The binder covers a mostly helical patch on a bacterial protein annotated as a possible glyoxylase family protein (lactoylglutathione lyase). Two helical stretches and their neighboring loops place aromatic rings alongside charged and small polar side chains.

Target sequence: MTRIDHAALYVADLETARDFLVTWFGATANEGYHNPRTGLRTHFLSFEGDAKLEIMTRPGIERAREEGLLGWAHVALDVGSPQAVDDLAARLTESGFQVINGPRTTGDGYYEAVVLEPEGNEVEIIG

Starting nanobody (VHH): EVQLVESGGGVVQPGGSLRLSCAASGFTFSDTPMSWVRQAPGKGPEWVSSIFSSGRFIMYADSVKGRFTISRDNSKNTLYLQMNSLRPEDTALYYCAKDPTLESLRKRSSQGTLVTVSS

Predicted complex (target, then binder):
Amino acid sequence: MTRIDHAALYVADLETARDFLVTWFGATANEGYHNPRTGLRTHFLSFEGDAKLEIMTRPGIERAREEGLLGWAHVALDVGSPQAVDDLAARLTESGFQVINGPRTTGDGYYEAVVLEPEGNEVEIIG
Amino acid sequence: EVQLVESGGGVVQPGGSLRLSCAASGFTFSDTPMSWVRQAPGKGPEWVSSIFSSGRFIMYADSVKGRFTISRDNSKNTLYLQMNSLRPEDTALYYCAKDPTLESLRKRSSQGTLVTVSS
Repeated sequence: MTRIDHAALYVADLETARDFLVTWFGATANEGYHNPRTGLRTHFLSFEGDAKLEIMTRPGIERAREEGLLGWAHVALDVGSPQAVDDLAARLTESGFQVINGPRTTGDGYYEAVVLEPEGNEVEIIG
Repeated sequence: EVQLVESGGGVVQPGGSLRLSCAASGFTFSDTPMSWVRQAPGKGPEWVSSIFSSGRFIMYADSVKGRFTISRDNSKNTLYLQMNSLRPEDTALYYCAKDPTLESLRKRSSQGTLVTVSS
């Protein structure tokens, strides 16, 4: 049986990305991995359930995401209820992060908001 | 085992100041973002402030901006909250947390530190 084991994203500032997920989504970060040949550094972020999020960086990862590029669009994190979505979106806005959509019920039936993590990658918050 | 011990609370008049401390152990404090959360009598928990592990990313609830200052000393595994210009609505039990979500607060074992602002 196939399951998602993890999804990964490149970031420029690994520690800031880690701290964002820990602070706002309650993730648990592992100690991390460093490949000294390539300079790759990673963390796995665990939540409830088995699927993980991986954040990665290496020398040369510096360009921000641009509109219109093909590829993986976002990660979605279930925060447990519509009220939790509302509360988290409000707190993220107070904290200076950009909520770019919602909270609202989407046409396909999710209650969601979309926030930009510190480097402009999209995180869907669903409940 | 994660332990968080808050101190520095007390009774002050409106306009007064207090400095709260949170002593942390059982985890790598210098790699962990930290938060202050408060709970007024009869109310649910309210996020107050967060600080990332480097100390450079700092966030506040609108209700405390300009009055409260969060800081950390990674060499002492200690988180601080300087509270100035206190108001009666700041009266609450204050706790530090690794994770300010409701689930984390529900499982918390720390007692917090009580701040009472009254004339």

Every structure here is predicted, and every shift in binding is a computer model's assessment, not a measurement. Each variant is built on the template, meaning the best design so far, and compared with it. Numbering runs sequentially along each chain, and residues belong to the nanobody unless marked as the target's.

## Variant 1: P33G, E103M

Problem: What do P33G in CDR1, the first binding loop, and E103M in CDR3 do?

Solution: They are predicted to diminish binding sharply. P33 rests against target D19 and V22, while E103 has no consistent partner. Glycine removes proline's ring and may loosen the loop, though the model cannot place this variant reliably.

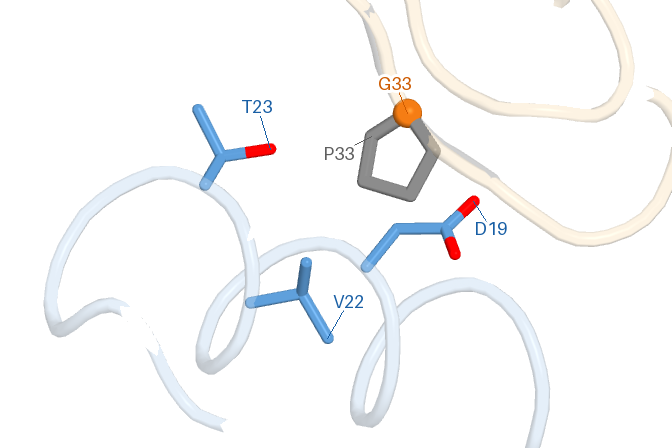
P33G overlaid on the template's pose near target D19, V22 and T23, with the old side chain gray, the new one orange and target residues blue. Here and below, any dashes link polar atoms that lie close in one sampled model; only those that persist from model to model count as bonds in the text.

## Variant 2: S50R, S53Y

Problem: How does enlarging two serines in and beside CDR2, with S50R and S53Y, play out?

Solution: A much weaker binder is expected. S50 only grazes target T23, but S53 hydrogen-bonds to target R18 and D19. A bulky tyrosine could disrupt those bonds, but the new contacts are uncertain.

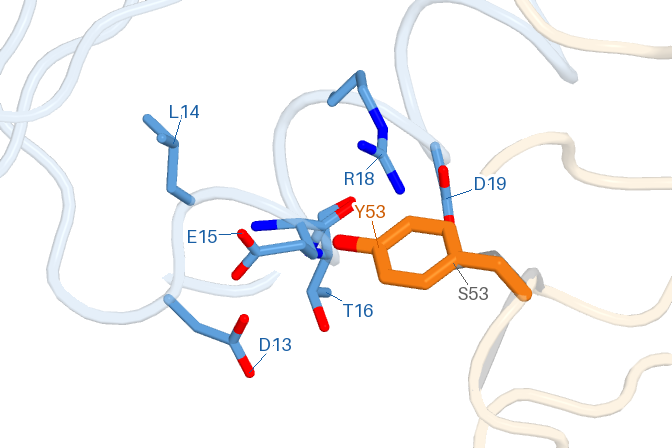
S53Y on the template's pose, near target E15, T16, R18 and D19.

## Variant 3: D31Q, P33W, S53G

Problem: What if CDR1 takes D31Q and P33W while CDR2 takes S53G?

Solution: Predicted binding diminishes greatly. D31 bonds to target R18 through its backbone, which glutamine could also do. With no dependable pose to inspect, likelier causes are tryptophan crowding the proline's space and glycine losing the hydrogen-bonding hydroxyl of S53.

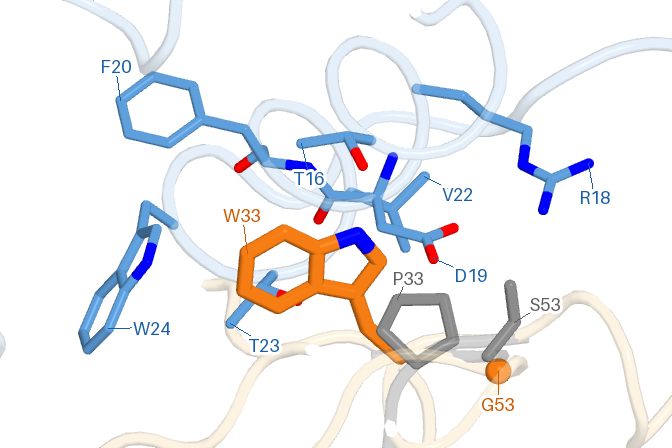
P33W and S53G on the template's pose, near target R18, D19, V22 and T23.

## Variant 4: D31Y, F52I, P100Q

Problem: How does one change per loop, D31Y, F52I and P100Q, fare?

Solution: This is expected to be a far weaker binder. F52 lies against target T16, D19, F20 and T23, and P100 also meets that last threonine. Isoleucine may cover the helix less well than a flat ring, although its placement is unresolved.

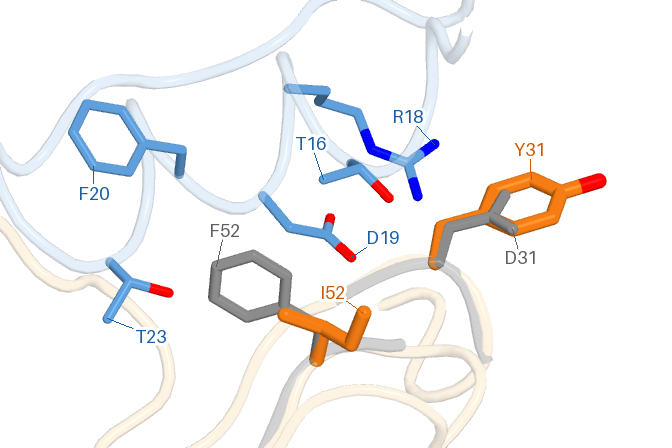
F52I and D31Y on the template's pose, beside target T16, R18, D19, F20 and T23.

## Variant 5: D31W, S53T, E103R

Problem: What comes of combining D31W, S53T and the charge reversal E103R?

Solution: The set is predicted to diminish binding heavily. Threonine keeps a hydroxyl, but its extra methyl might disturb the bonds S53 makes to target R18 and D19. The pose is too uncertain to separate this from the other changes.

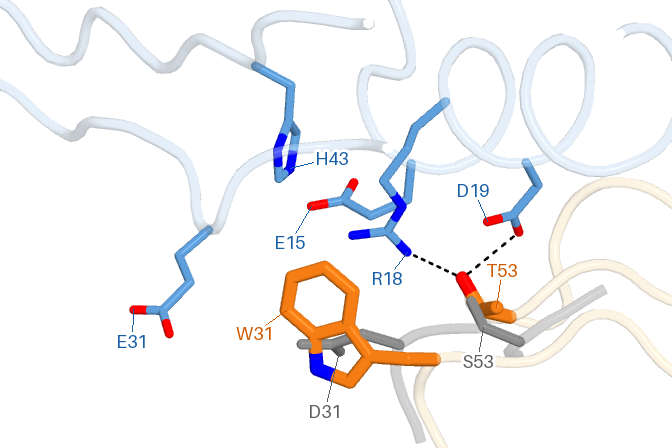
S53T and D31W with target E15, R18, D19, E31 and H43.

## Variant 6: D31P, D99E

Problem: Does replacing two aspartates, through D31P in CDR1 and D99E in CDR3, matter?

Solution: The variant is expected to be a weaker binder. Proline constrains the backbone, which D31 uses to bond to target R18. Glutamate lengthens a side chain that only brushes target V22, T23 and G26. Either could matter, and no trustworthy pose settles it.

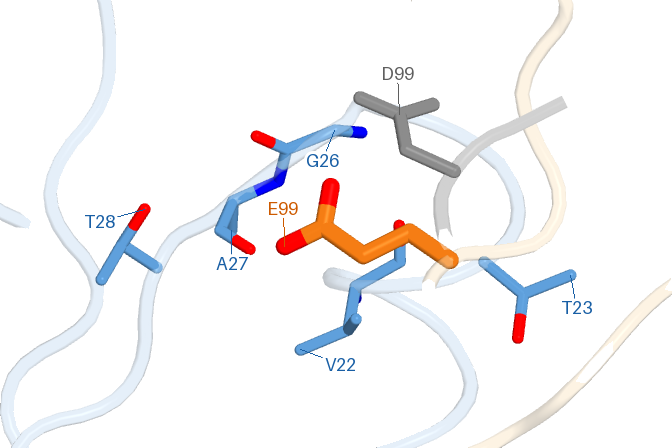
D99E on the template's pose, near target V22, T23 and G26.

## Variant 7: P33Q, S53K

Problem: What happens with the longer, polar side chains of P33Q and S53K?

Solution: Binding is predicted to diminish steeply. Both original residues touch target D19. Lysine could in principle pair with that acid, but may be too long for the serine's spot, and the model finds no convincing arrangement.

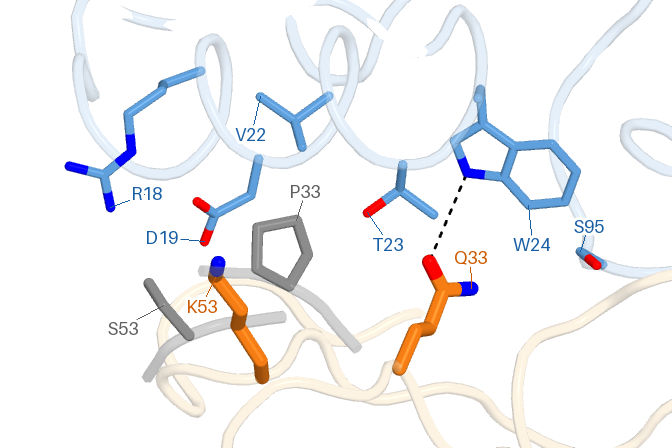
S53K and P33Q with target R18, D19, V22, T23 and W24.

## Variant 8: P33A, T101S, R106K

Problem: What about P33A, joined by T101S and R106K in CDR3?

Solution: The model expects a much weaker binder. T101 only skims target G26, and R106 has no regular contact. That makes losing the proline ring against target D19 and V22 a plausible cause, though the new geometry is unclear.

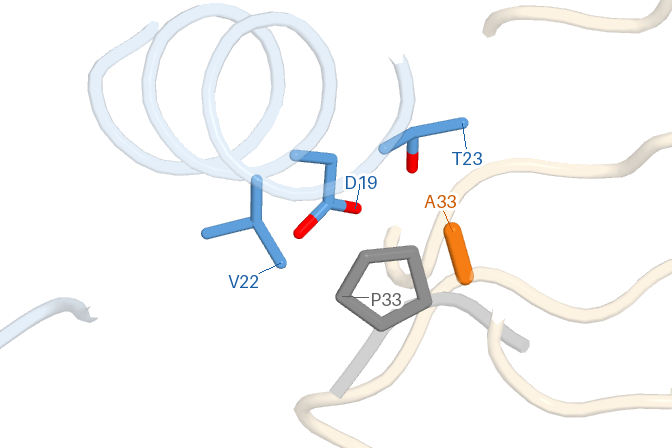
P33A with target D19, V22 and T23.

## Variant 9: S50N, F52R, F57Y

Problem: How does the CDR2 region respond to S50N, F52R and F57Y?

Solution: Together they are predicted to diminish binding severely. Both phenylalanines lean on target T16. Tyrosine preserves a ring, whereas arginine brings charge to the spot beside target F20. That seems the harsher swap, but no reliable pose confirms it.

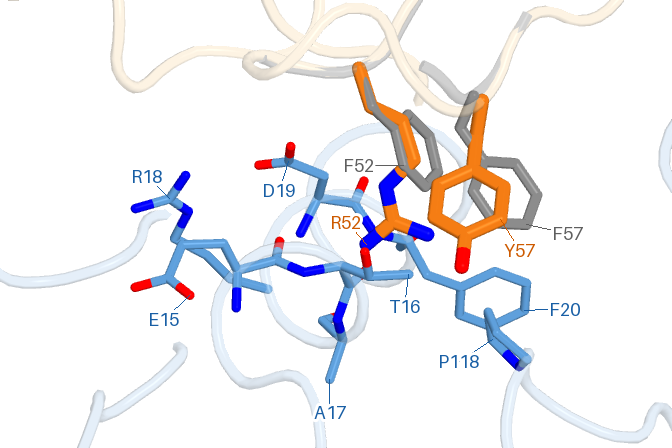
F52R and F57Y on the template's pose, near target T16, D19, F20 and P118.

## Variant 10: P33R, S53D

Problem: What do the opposite charges of P33R and S53D bring?

Solution: They yield what is expected to be a far weaker binder. If the template's pose held, aspartate would face the like charge of target D19, and arginine would need room where compact proline fits. Where this variant sits remains uncertain.

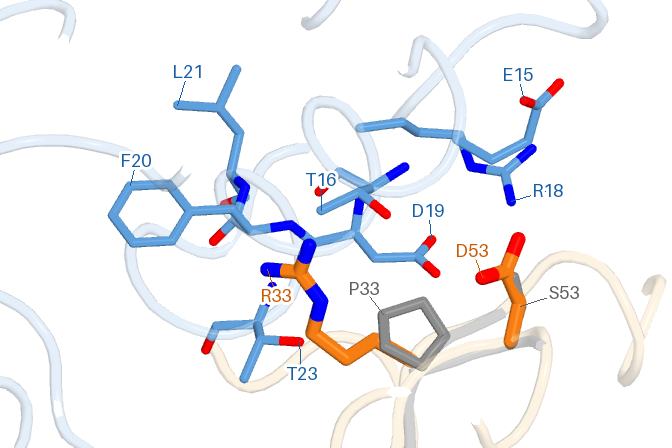
P33R and S53D on the template's pose, near target R18, D19 and T23.

## Variant 11: S35P, F52W, D99N

Problem: What follows from S35P, just past CDR1, with F52W and D99N?

Solution: Modelled binding is greatly diminished. S35 and D99 make little direct contact, but proline could distort a framework strand, and tryptophan may overfill the space F52 occupies by target F20. Neither idea can be checked without a settled pose.

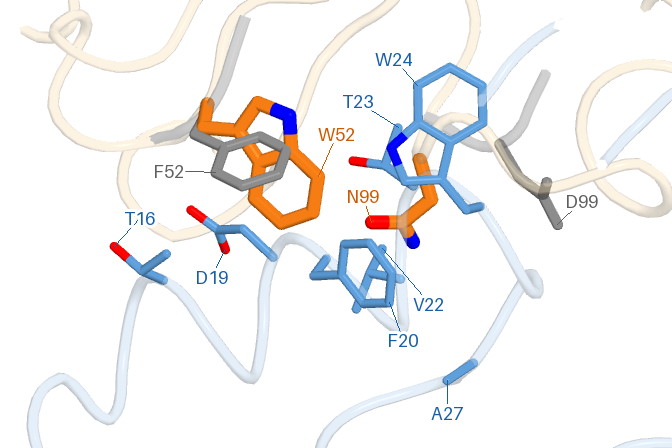
F52W and D99N on the template's pose, near target D19, F20, T23 and W24.

## Variant 12: F52W, F57L, P100S

Problem: How does F52W do alongside F57L and P100S instead?

Solution: Again a much weaker binder is expected. All three original rings touch the helix running from target T16 to T23, and their replacements cannot be placed with confidence. F52W is common to both setbacks but is never tested alone.

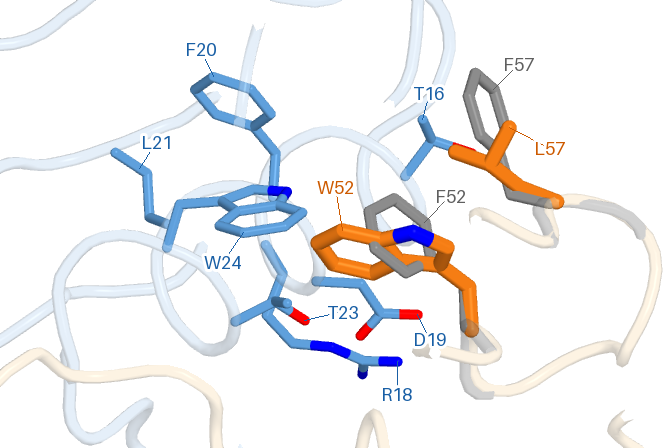
F52W and F57L on the template's pose, near target T16, D19, F20 and T23.

## Variant 13: D31Y, S50T

Problem: What is the effect of adding a ring with D31Y and a methyl with S50T?

Solution: The pair is predicted to diminish binding sharply. The old residues offer just a backbone bond to target R18 and a glancing touch on target T23, and the new pose is unreliable. These contacts don't explain so large a drop.

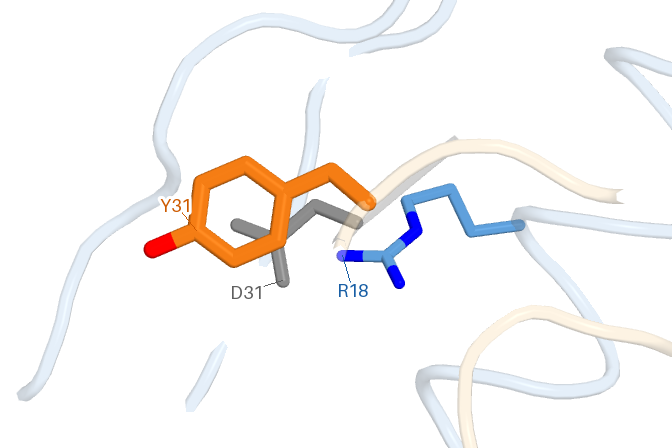
D31Y with target R18.

## Variant 14: P33Q, T101W, L102N

Problem: What if P33Q comes with T101W and L102N in CDR3?

Solution: This combination is predicted to boost binding greatly, and it replaces the starting design as the template. The pose shifts. Q33 hydrogen-bonds to target W24, replacing proline's contacts with target D19 and V22. CDR3 now reaches the other helix: W101 lies against target E94 and bonds to target S95, while N102 rests on target R91 and bonds to target E94. Their predecessors hardly engage the target.

Elsewhere, F52 trades target T23 for target F97 and P118, W47 moves from target W24 to G96, and S53 loses its bond to target R18. New hydrogen-bonding groups probably suit this polar surface, but no single change can take the credit.

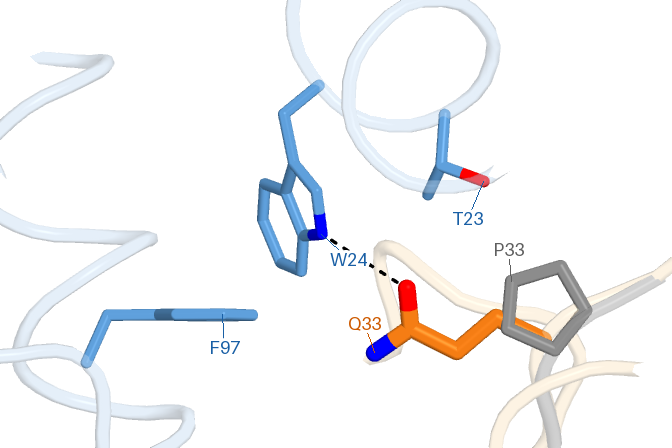
P33Q with target T23, W24 and F97, the old binder laid onto the new pose.

## Variant 15: D31G, F52K, N102F

Problem: How does this template take D31G, F52K and N102F?

Solution: The result is expected to be a far weaker binder. D31 now barely reaches the target, but lysine removes the ring lying against target F20, F97 and P118, and a phenylalanine side chain cannot hydrogen-bond to target E94. Both losses may contribute, though no clear pose emerges.

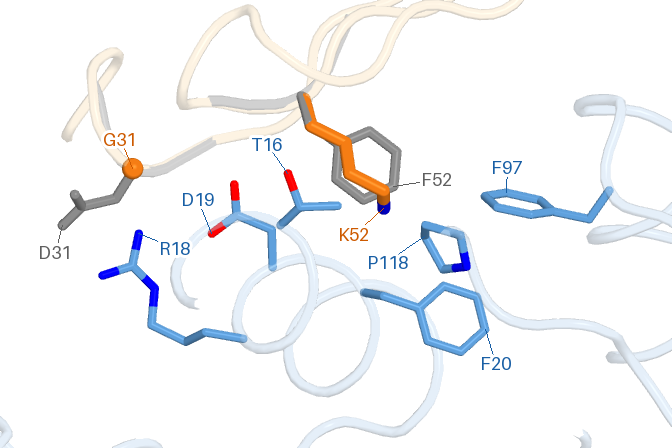
F52K and D31G on the template's pose, near target D19, F20, F97 and P118.

## Variant 16: S50K, N102R

Problem: What do two positive charges, S50K and N102R, do?

Solution: Predicted binding is essentially unchanged, so the template stays. K50 reaches target S95 and F97, where serine only brushes the former. R102 forms a salt bridge with target E94 but sits near the positive target R91, against which E103 stops packing. Gains and costs may cancel.

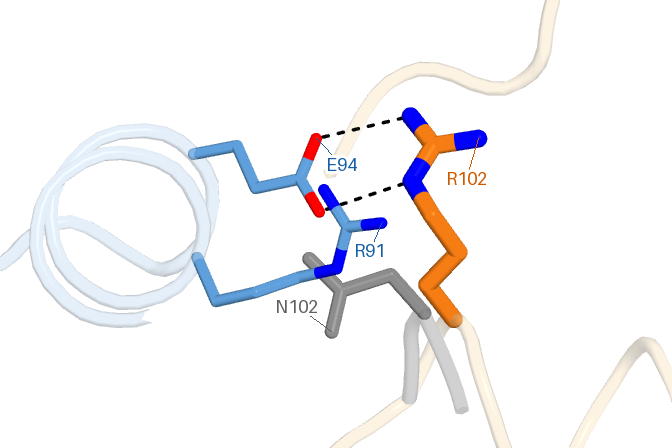
N102R with target R91 and E94.

## Variant 17: S50G, D99S

Problem: What happens when S50G and D99S shorten two side chains?

Solution: They are predicted to diminish binding. G50 loses a faint touch on target S95, while S99, like aspartate, skims target T23 and W24. The cost looks indirect, since P100, W101 and N102 stop packing against target T23, E94 and R91, respectively.

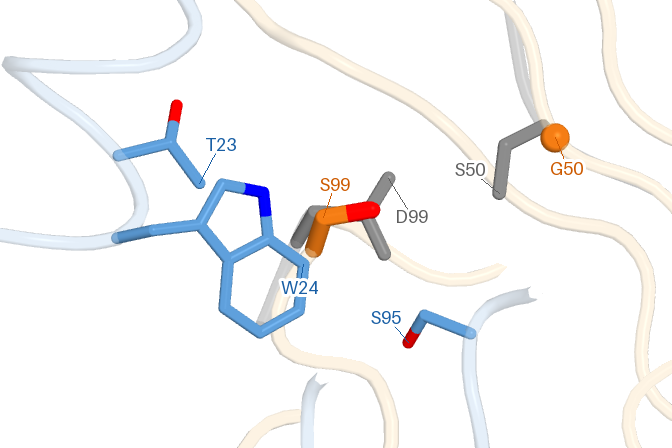
D99S and S50G with target T23, W24 and S95.

## Variant 18: F57Y, N102Q

Problem: How do an added hydroxyl, F57Y, and a longer amide, N102Q, fare?

Solution: A stronger binder is expected, and both changes are kept. Y57 touches target T16 and P118, just as phenylalanine does. Q102 retains asparagine's contacts with target R91 and E94 and adds a hydrogen bond to that arginine's backbone, although E103 loses its packing there. Glutamine's extra reach may explain the gain, but the changes are not tested separately.

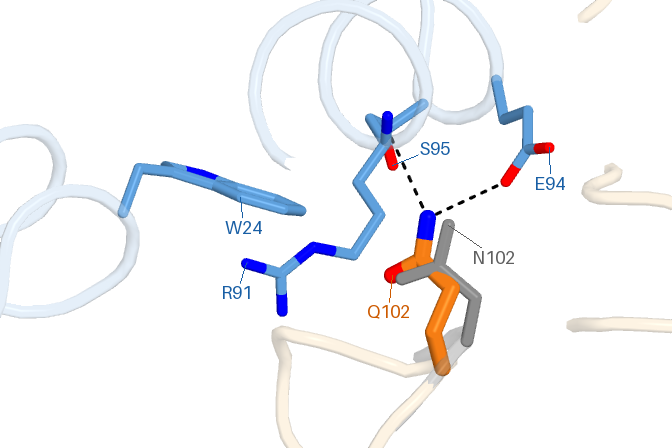
N102Q with target W24, R91, E94 and S95.

## What this target wants

The best design overall is variant 18, carrying P33Q, F57Y, T101W and L102Q relative to the start. It is expected to be a far stronger binder than that original nanobody, and its interface is predicted with confidence.

Final sequence: EVQLVESGGGVVQPGGSLRLSCAASGFTFSDTQMSWVRQAPGKGPEWVSSIFSSGRYIMYADSVKGRFTISRDNSKNTLYLQMNSLRPEDTALYYCAKDPWQESLRKRSSQGTLVTVSS

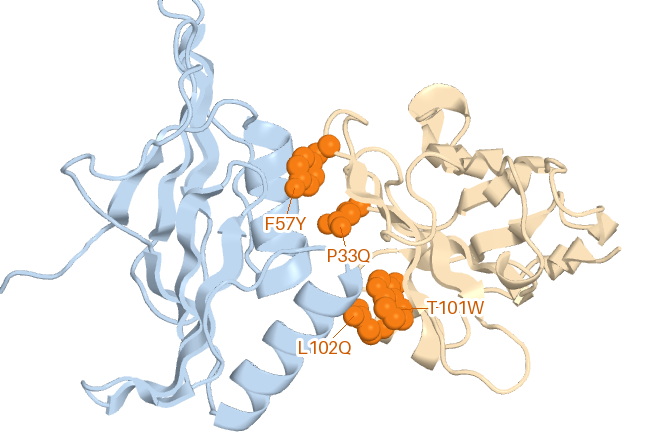
The final complex, with the target pale blue, the binder pale orange and side chains that differ from the start as orange spheres.

The predictions favor a binder that spans both helices, with aromatic rings between them. F52 covers target T16, D19, F20, F97 and P118, supported by Y57, while W47 and M59 cover the target's stretch from E94 to F97. D99 and P100 rest against target W24.

Around that center, the favored side chains are hydrogen bonders of suitable length: a small serine at 53 for target D19, glutamine at 33 for target W24, tryptophan at 101 for target S95, and neutral glutamine at 102 for the oppositely charged target R91 and E94. Salt bridges complete the modelled interface, from R56 to target D13 and E15 and from E103 to target R91.

The predictions argue against replacing F52 or S53, since every variant that does so fares far worse, though always with other changes present. They also disfavor shortening positions 50 and 99 together, and show no net benefit from placing positive charges at both 50 and 102.